Sequence edits in a nanobody against a bacterial PilZ domain-containing protein

The starting design was a nanobody modelled with all three CDR loops against a bacterial PilZ domain-containing protein.

Target sequence: MTGDDRRRFERKPTSIRVEITHPAFGTIIGFARDISDGGASVLIENQPLPPVGTVVQVRFKKLVGSINSEPTDMRVMHHHRNVVGLMFAPQ

Starting nanobody: QLQLVESGGGLVQAGGSMRLSCAASGFTYILSNGWHRQAPGKQRELVAKIILDREEYDDSVKGRFTISRDNTKNTVYLQMNSLKVEDTAVYYCAAKILSPGGSSKYWGQGTQVTVSS

Structure prediction before any mutation:
């Protein structure tokens, strides 16, 4: 409602760092723009995007602490500019 | 043995408050916890979800319900305030976990919440 509330809303929130690994390209670093039960949208800058259809190993890390200590498999579903859509593999 | 156990349900008068708990055992790497509800004759619907440290709420409960998680107890809570008769339902706890092979979703058996006018 107030201008101060809008300024607080626009400050940079804590970002989740995403490490994407595959033998073909090593490790690509990105930042999650969104994480859902189905997957994640990851912003990748100044690095080639992993090809659509590739199954990659992914670690999510908070600025303080880790989320998963061992990588989890995700499939690259799509690209939009520098954003990669990843989907969790169902077990 | 992976297990989710809900507790805290019961009978409450409209306008009242109630806190539900869901204890998780045997899980590693929990991505998200959620509360769903199913009223008689209706489909199960998402009420609130916590993904990592981000909370999401159904519009019908915003401002009245709060989801929270205590990682030291592996327990997720749903604080329900200003309860209405239409909140009457069986409430289910859900968890989604990450593993090397992907993700899996698990459900509790549910706890009844009845709001009387």
């Amino acid at each position: 409602m107030t201008g101060d509330d809008r300024r607080r809303f626009e400050r940079k929130p804590t970002s989740i760092r995403v490490e994407i690994t595959h033998p073909a390209f090593g490790t690509i670093i990105g930042f999650a723009r969104d994480i859902s039960d189905g997957g994640a949208s990851v912003l990748i800058e100044n690095q080639p995007l992993p090809p659509v259809g590739t199954v990659v190993q992914v670690r999510f890390k908070k600025l303080v602490g880790s989320i998963n200590s061992e990588p989890t498999d995700m499939r690259v579903m799509h690209h939009h500019r520098n954003v990669v859509g990843l989907m969790f593999a169902p077990q | 043995q992976l297990q989710l156990v809900e507790s805290g349900g019961g009978l409450v008068q409209a306008g009242g408050s109630m806190r539900l708990s869901c204890a998780a055992s045997g899980f590693t790497y929990i991505l998200s916890n959620g509360w769903h509800r199913q009223a008689p004759g209706k489909q199960r619907e998402l009420v609130a979800k916590i993904i990592l440290d981000r909370e999401e709420y159904d519009d019908s409960v915003k401002g009245r319900f709060t989801i929270s998680r205590d990682n030291t107890k592996n327990t997720v809570y749903l604080q329900m305030n200003s309860l209405k008769v239409e909140d009457t339902a069986v409430y289910y706890c859900a968890a989604k976990i990450l593993s090397p092979g992907g993700s899996s979703k698990y459900w509790g058996q549910g706890t009844q919440v009845t709001v009387s006018s």

All structures were predicted, and every binding outcome came from scoring their interfaces, not from measurement. Numbering is sequential along each chain and follows no antibody scheme.

Binder S32, K49 and K96 converged on the target's acidic D37, while binder L31, L98 and S103 lay against target F88. In CDR2, L52 met target I16 and I67, and R54 formed a salt bridge with target D34. The CDR3 backbone made hydrogen bonds to target T72, D73, A89 and Q91. Each variant was built from and compared with the template, the best design so far, which changed only where stated.

Variant 1. Changing S to N at position 99, G to W at 101 and S to K at 103 had a negative predicted effect. In the template, S99 had hydrogen-bonded to target T72 and Q91, G101 had only grazed the surface, and S103 had rested on target F88. The variant could not be placed reliably. Larger side chains may have crowded CDR3, but no edit was isolated.

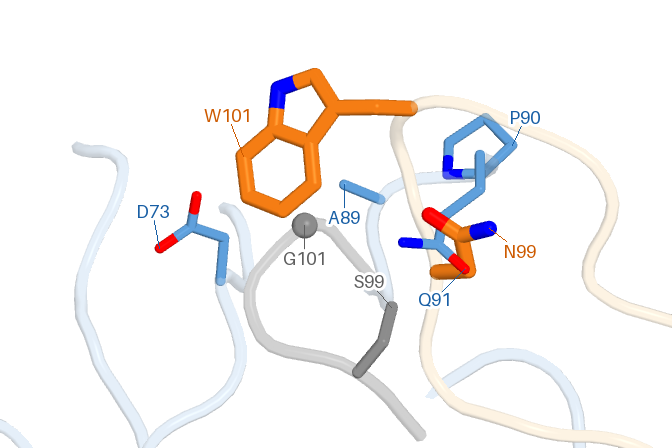
G to W at 101 and S to N at 99, overlaid on the template pose near target D73, A89 and Q91, with old side chains gray, new ones orange and target residues blue. Only one of the repeated predictions is pictured each time, with dashes for its possible hydrogen bonds; a bond that most other predictions lack is treated as absent in the text.

Variant 2. The combination of S to N at position 32, K to R at 49 and G to V at 101 was expected to hurt. Binder S32 and K49 had held target D37 through a hydrogen bond and a salt bridge. Their replacements may have fitted that site less well, although no dependable pose was available to show it.

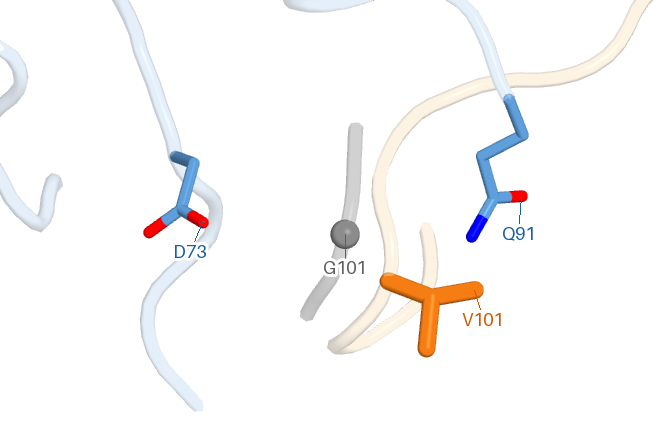
G to V at 101, overlaid on the template pose near target D73 and Q91.

Variant 3. Y to F at position 29, R to I at 54 and K to R at 96 were together predicted to be tolerated. Lacking the hydroxyl, F29 lost the hydrogen bond to target S69 and lay against I67 and N68. Binder I54 exchanged polar links to target D34 and I35 for contact with K12, while binder R96 still touched D37 without bonding to its backbone. The lost bonds appeared dispensable or compensated.

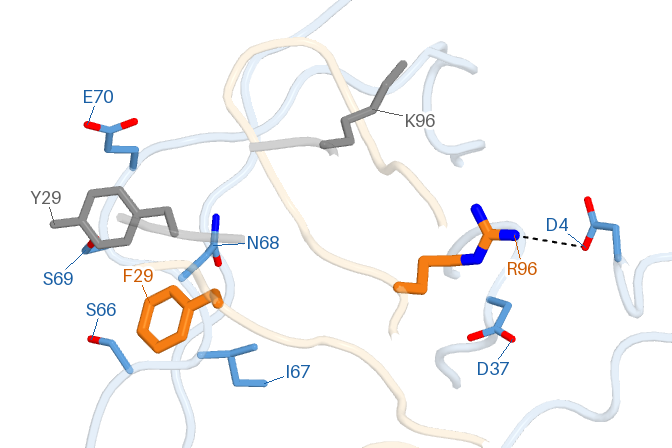
Y to F at 29 and K to R at 96, with target D37, I67, N68 and S69.

Variant 4. S to A at position 103 was predicted to boost binding. Alanine stayed against target F88 and kept the backbone hydrogen bond with A89, though not that with Q91. Binder K49 also gained packing against target D37. A methyl group plausibly suited the aromatic neighbour better than a hydroxyl did. This variant became the template.

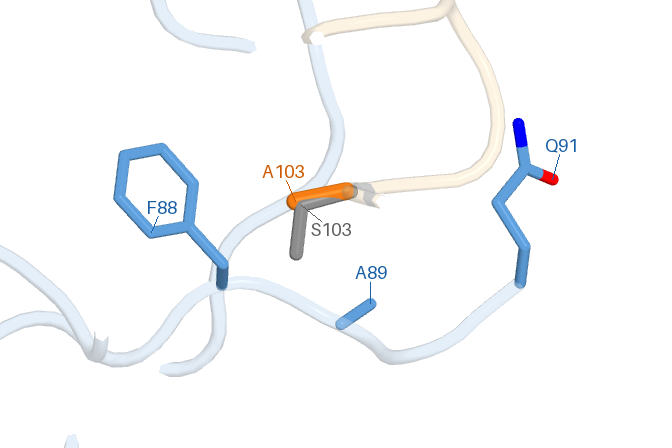
S to A at 103, with the old binder overlaid on the new pose near target F88, A89 and Q91.

Variant 5. R to V at position 54 with K to D at 96 was strongly disfavored by the calculation. The original residues had hydrogen-bonded to the target backbone at I35 and D37, respectively. No trustworthy pose emerged, but repulsion between the new aspartate and target D37 was a likely contributor.

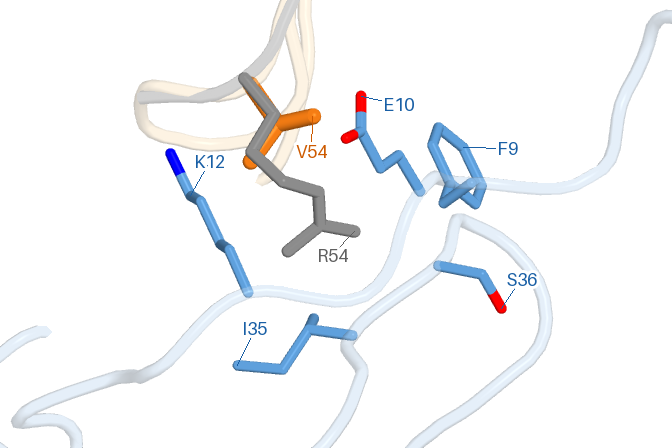
R to V at 54, overlaid on the template pose near target K12, I35 and S36.

Variant 6. L to D at position 31 was predicted to be highly damaging. Leucine had made a nonpolar contact with target F88, and the variant had no well-defined placement. The edit probably forced a charge into a partly hydrophobic site, close to the like charge of target D37.

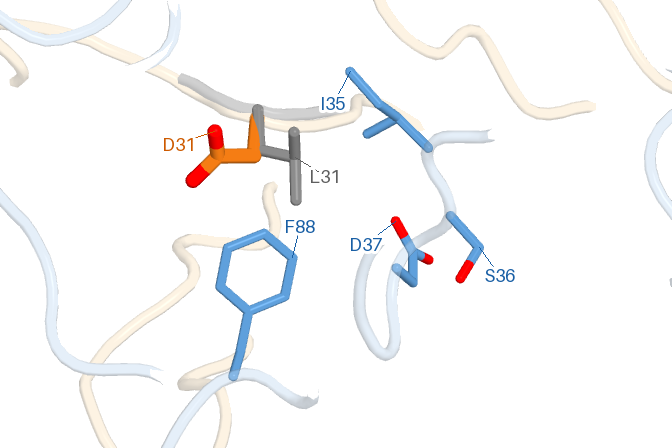
L to D at 31, overlaid on the template pose near target D37 and F88.

Variant 7. For K to N at positions 49 and 96, combined with P to W at 100, the predicted effect was strongly negative. Both lysines had engaged target D37, and the proline had leaned on target E70. The new contacts were unresolved. Loss of positive charge around D37 was a plausible cause, though the bulky tryptophan could also have mattered.

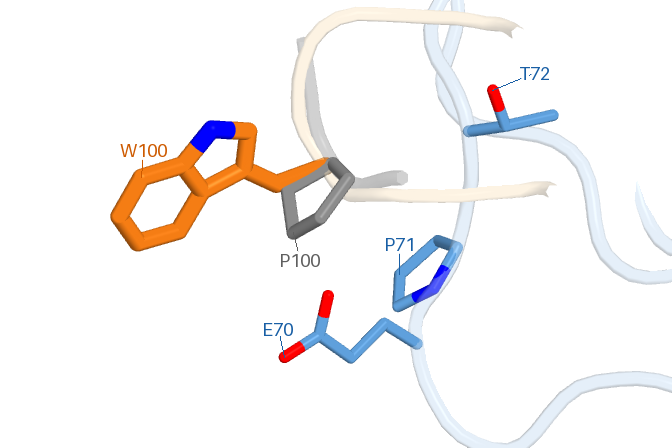
P to W at 100, with target E70, P71 and T72.

Variant 8. Y to F at position 29, R to T at 54 and L to V at 98 were predicted to diminish binding. Binder Y29 had contacted target I67 and N68, R54 had reached target K12 and I35, and L98 had sat among target F60, N68 and F88. The shorter valine may have underfilled that site, but the pose was uncertain and the edits could not be separated.

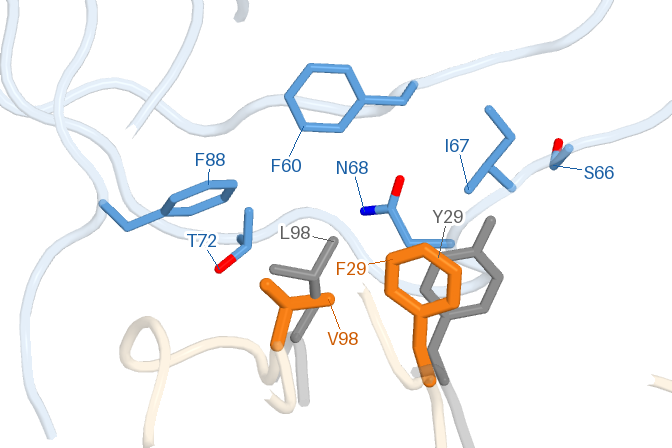
L to V at 98 and Y to F at 29, with target F60, I67, N68 and F88.

Variant 9. Editing L to D at position 52, R to T at 54 and S to G at 104 was expected to hurt considerably. Binder L52 had rested on target I35 and I67, R54 had bonded to the I35 backbone, and S104 had touched target Q91. No reliable arrangement was found. A carboxylate between two isoleucines seemed the likeliest problem.

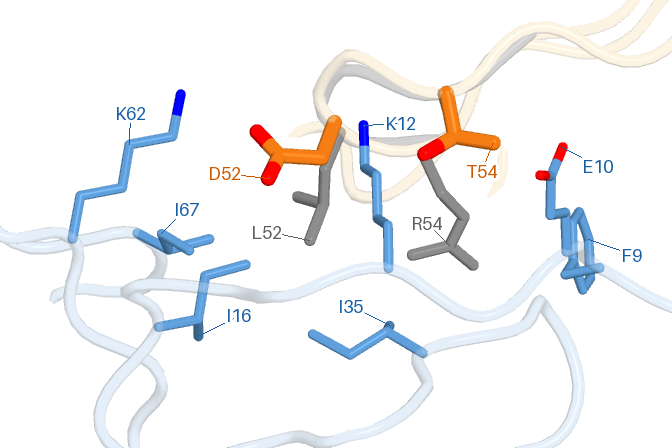
L to D at 52 and R to T at 54, overlaid on the template pose near target K12, I16, I35 and I67.

Variant 10. Y to S at position 29 with S to D at 32 was disfavored by the calculation. The tyrosine had covered target I67 and N68, and binder S32 had hydrogen-bonded to target D37. The pose was left unsettled, but reduced packing or an acid facing D37 could have accounted for the decline.

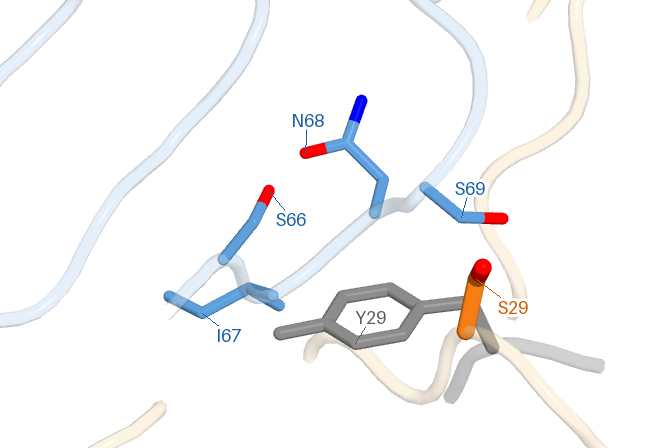
Y to S at 29, with target I67, N68 and S69.

Variant 11. Y to N at position 29 with P to R at 100 was predicted to be advantageous. Binder N29 retained contact with target N68 and added a hydrogen bond to the S69 backbone. Where proline had merely touched target E70, arginine formed a salt bridge, and backbone pairing with target D73 survived. Either polar gain may have been responsible, and both edits entered the template.

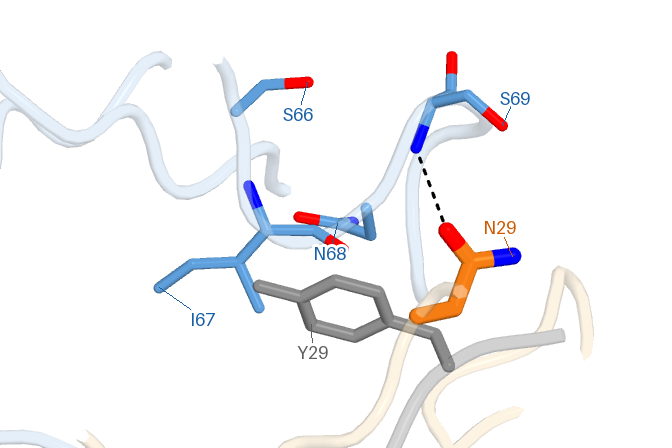
Y to N at 29, with target I67, N68 and S69.

Variant 12. L to Y at position 31 had an essentially neutral predicted effect. Leucine had contacted only target F88, whereas tyrosine also reached I35, D37 and F60 and hydrogen-bonded to the target backbone at S36 and G39. These richer contacts did not explain the lack of improvement, and the template kept leucine.

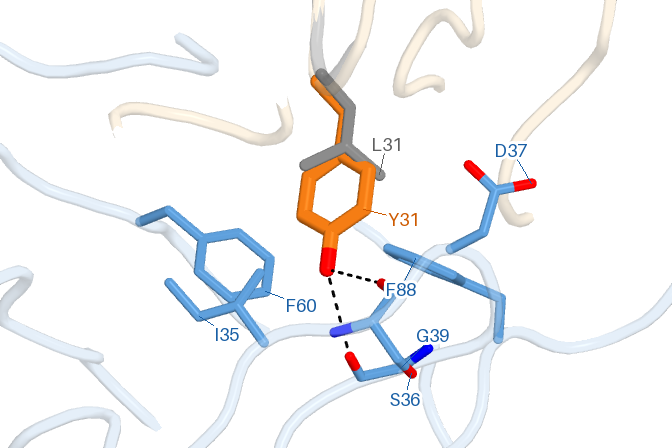
L to Y at 31, with target S36, D37, G39, F60 and F88.

Variant 13. Pairing L to Y at position 31 with S to N at 99 was predicted to be tolerated, without gain. Tyrosine repeated its contacts from variant 12, and N99 kept the hydrogen bond to target T72, which used the binder backbone. The salt bridge to target D37 passed from binder K49 to K96.

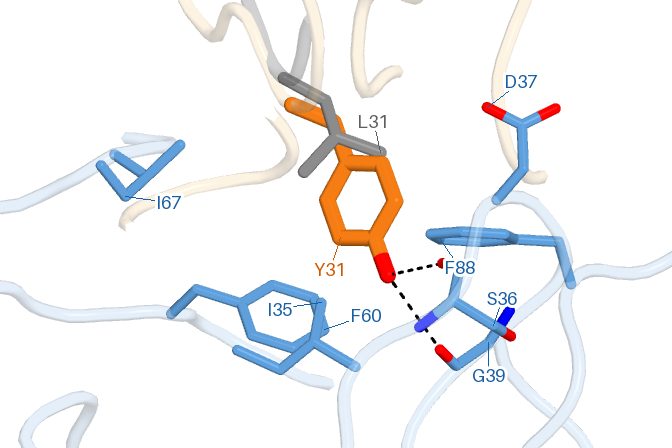
L to Y at 31, with target I35, D37, F60, I67 and F88.

Variant 14. A to K at position 103 was predicted to diminish binding sharply. Lysine still touched target F88 and extended to D37, taking over a hydrogen bond to its backbone from binder K96, which formed a salt bridge instead. The contacts alone did not explain so large a loss. Confining a long, charged side chain beside F88 may have been costly.

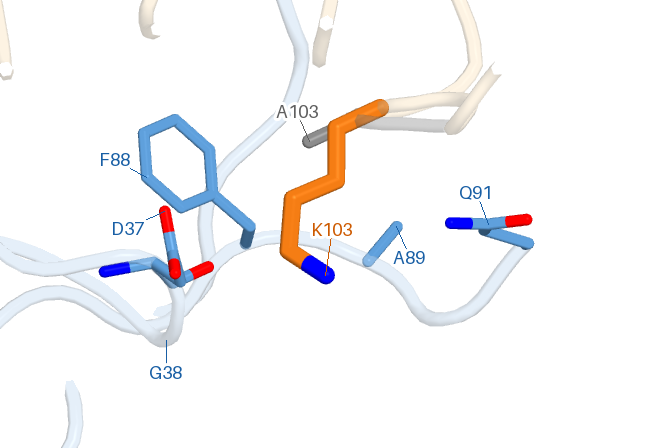
A to K at 103, with target D37, G38 and F88.

Variant 15. L to Y at position 31, K to I at 96 and S to N at 99 were together expected to help. Tyrosine again bonded to the target backbone at S36 and G39, I96 lay against target D37 without lysine's hydrogen bond, and N99 kept its backbone link to target T72. Binder L52 gained contact with target F60, and binder D53 with target S15 and I16. Only the edit at 96 distinguished this design from variant 13, so isoleucine made the difference in this setting, perhaps as a better neighbour for the tyrosine ring. All three edits were carried forward.

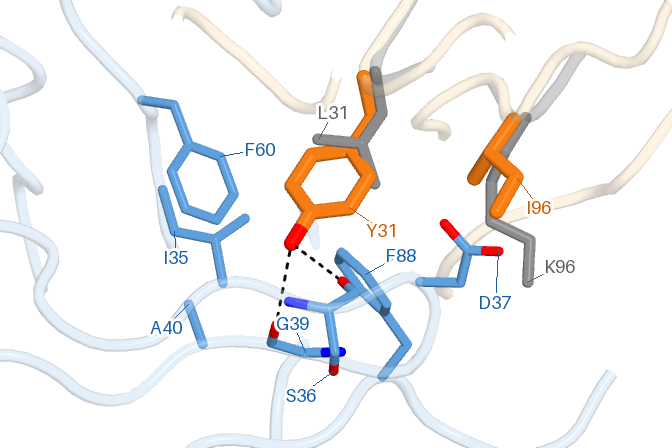
L to Y at 31 and K to I at 96, with target S36, D37, G39, F60 and F88.

Variant 16. D to E at position 53 with E to I at 56 left predicted binding about the same. Binder D53 had hydrogen-bonded to target T14 and S15 and touched I16, whereas the longer glutamate lay against target K62. Position 56 made no stable contact in either form. The aspartate's bonds therefore seemed replaceable.

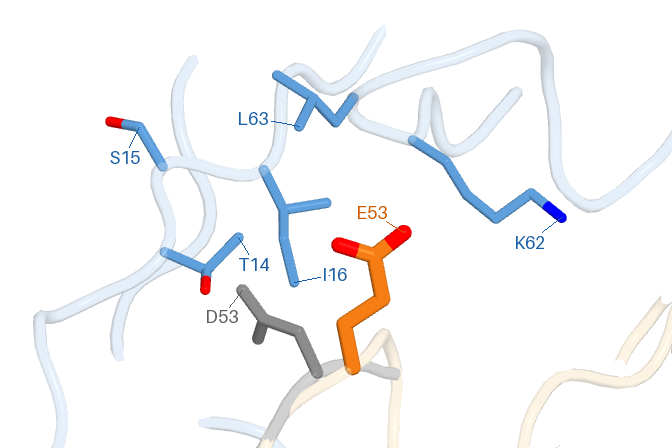
D to E at 53, with target T14, S15, I16 and K62.

Variant 17. L to Y at position 98 was predicted to be severely damaging. Tyrosine kept contact with target F88 but left F60 and N68 for P71 and T72. The nanobody shifted, separating its N29 from target N68 and S69 and its L52 from target I67. The rigid, hydroxyl-bearing ring apparently did not fit where leucine had.

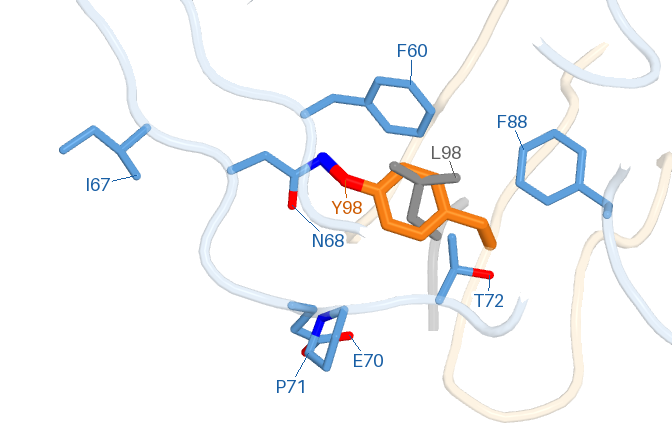
L to Y at 98, with target F60, N68, P71, T72 and F88.

Variant 18. I to E at position 51 with R to H at 54 had a large negative predicted effect. Binder I51 had lain along target I35 and S36, and R54 had touched I35 and bonded to the backbone of target R33. The variant's placement was uncertain. Since position 54 had accepted isoleucine in variant 3, the new charge beside target I35 was the stronger suspect.

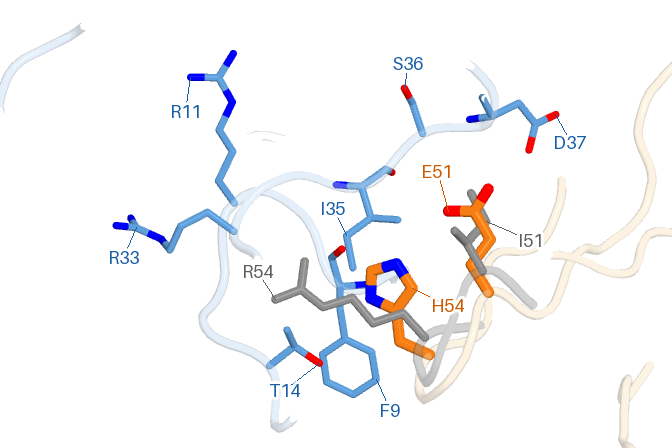
R to H at 54 and I to E at 51, overlaid on the template pose near target R33, I35 and S36.

Variant 19. L to M at position 98 with G to A at 101 was neither favored nor disfavored by the calculation. Methionine preserved the contacts with target F60, N68 and F88 and added I67 and T72, while alanine kept the backbone hydrogen bond to target Q91. A flexible nonpolar chain seemed able to stand in for leucine.

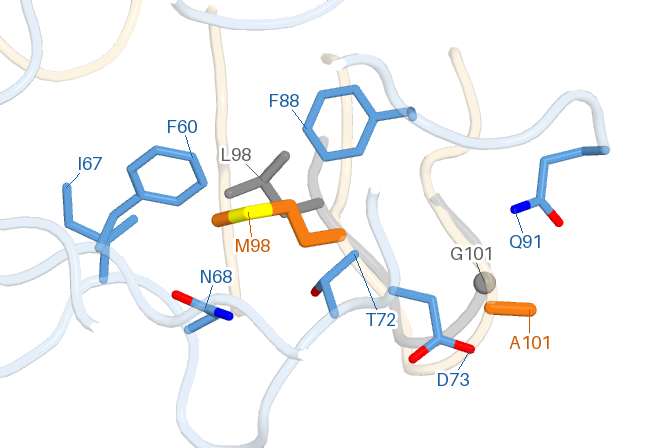
L to M at 98 and G to A at 101, with target F60, N68, F88 and Q91.

The best design overall was variant 15, which was predicted to bind far better than the start, although confidence in its modelled interface was only moderate.

Final nanobody: QLQLVESGGGLVQAGGSMRLSCAASGFTNIYSNGWHRQAPGKQRELVAKIILDREEYDDSVKGRFTISRDNTKNTVYLQMNSLKVEDTAVYYCAAIILNRGGASKYWGQGTQVTVSS

It carried Y to N at position 29, L to Y at 31, K to I at 96, S to N at 99, P to R at 100 and S to A at 103.

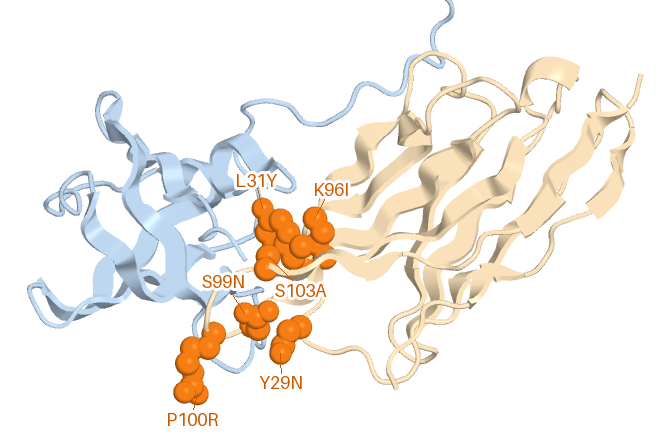
The final complex, with the target pale blue, the binder pale orange and side chains that differ from the start as orange spheres.

Against this target, the predictions favored close nonpolar coverage of its I35, F60, I67 and F88. On the binder, that meant leucine or methionine at 98, a small alanine at 103 and, on less direct evidence, aliphatic residues at 51 and 52. Around target D37, they favored keeping binder S32 and K49 and combining tyrosine at 31 with isoleucine at 96, since tyrosine alone brought no gain. Asparagine at 29 and arginine at 100 were favored as a pair, engaging target S69 and E70, while the CDR3 backbone bonded to target T72, D73 and Q91. Binder positions 53, 56 and 99 appeared more permissive. The predictions argued against tyrosine at 98, lysine at 103 and aspartate at 31. Variants with several edits further suggested avoiding acids at 32, 51, 52 and 96, and keeping a positive partner for target D37.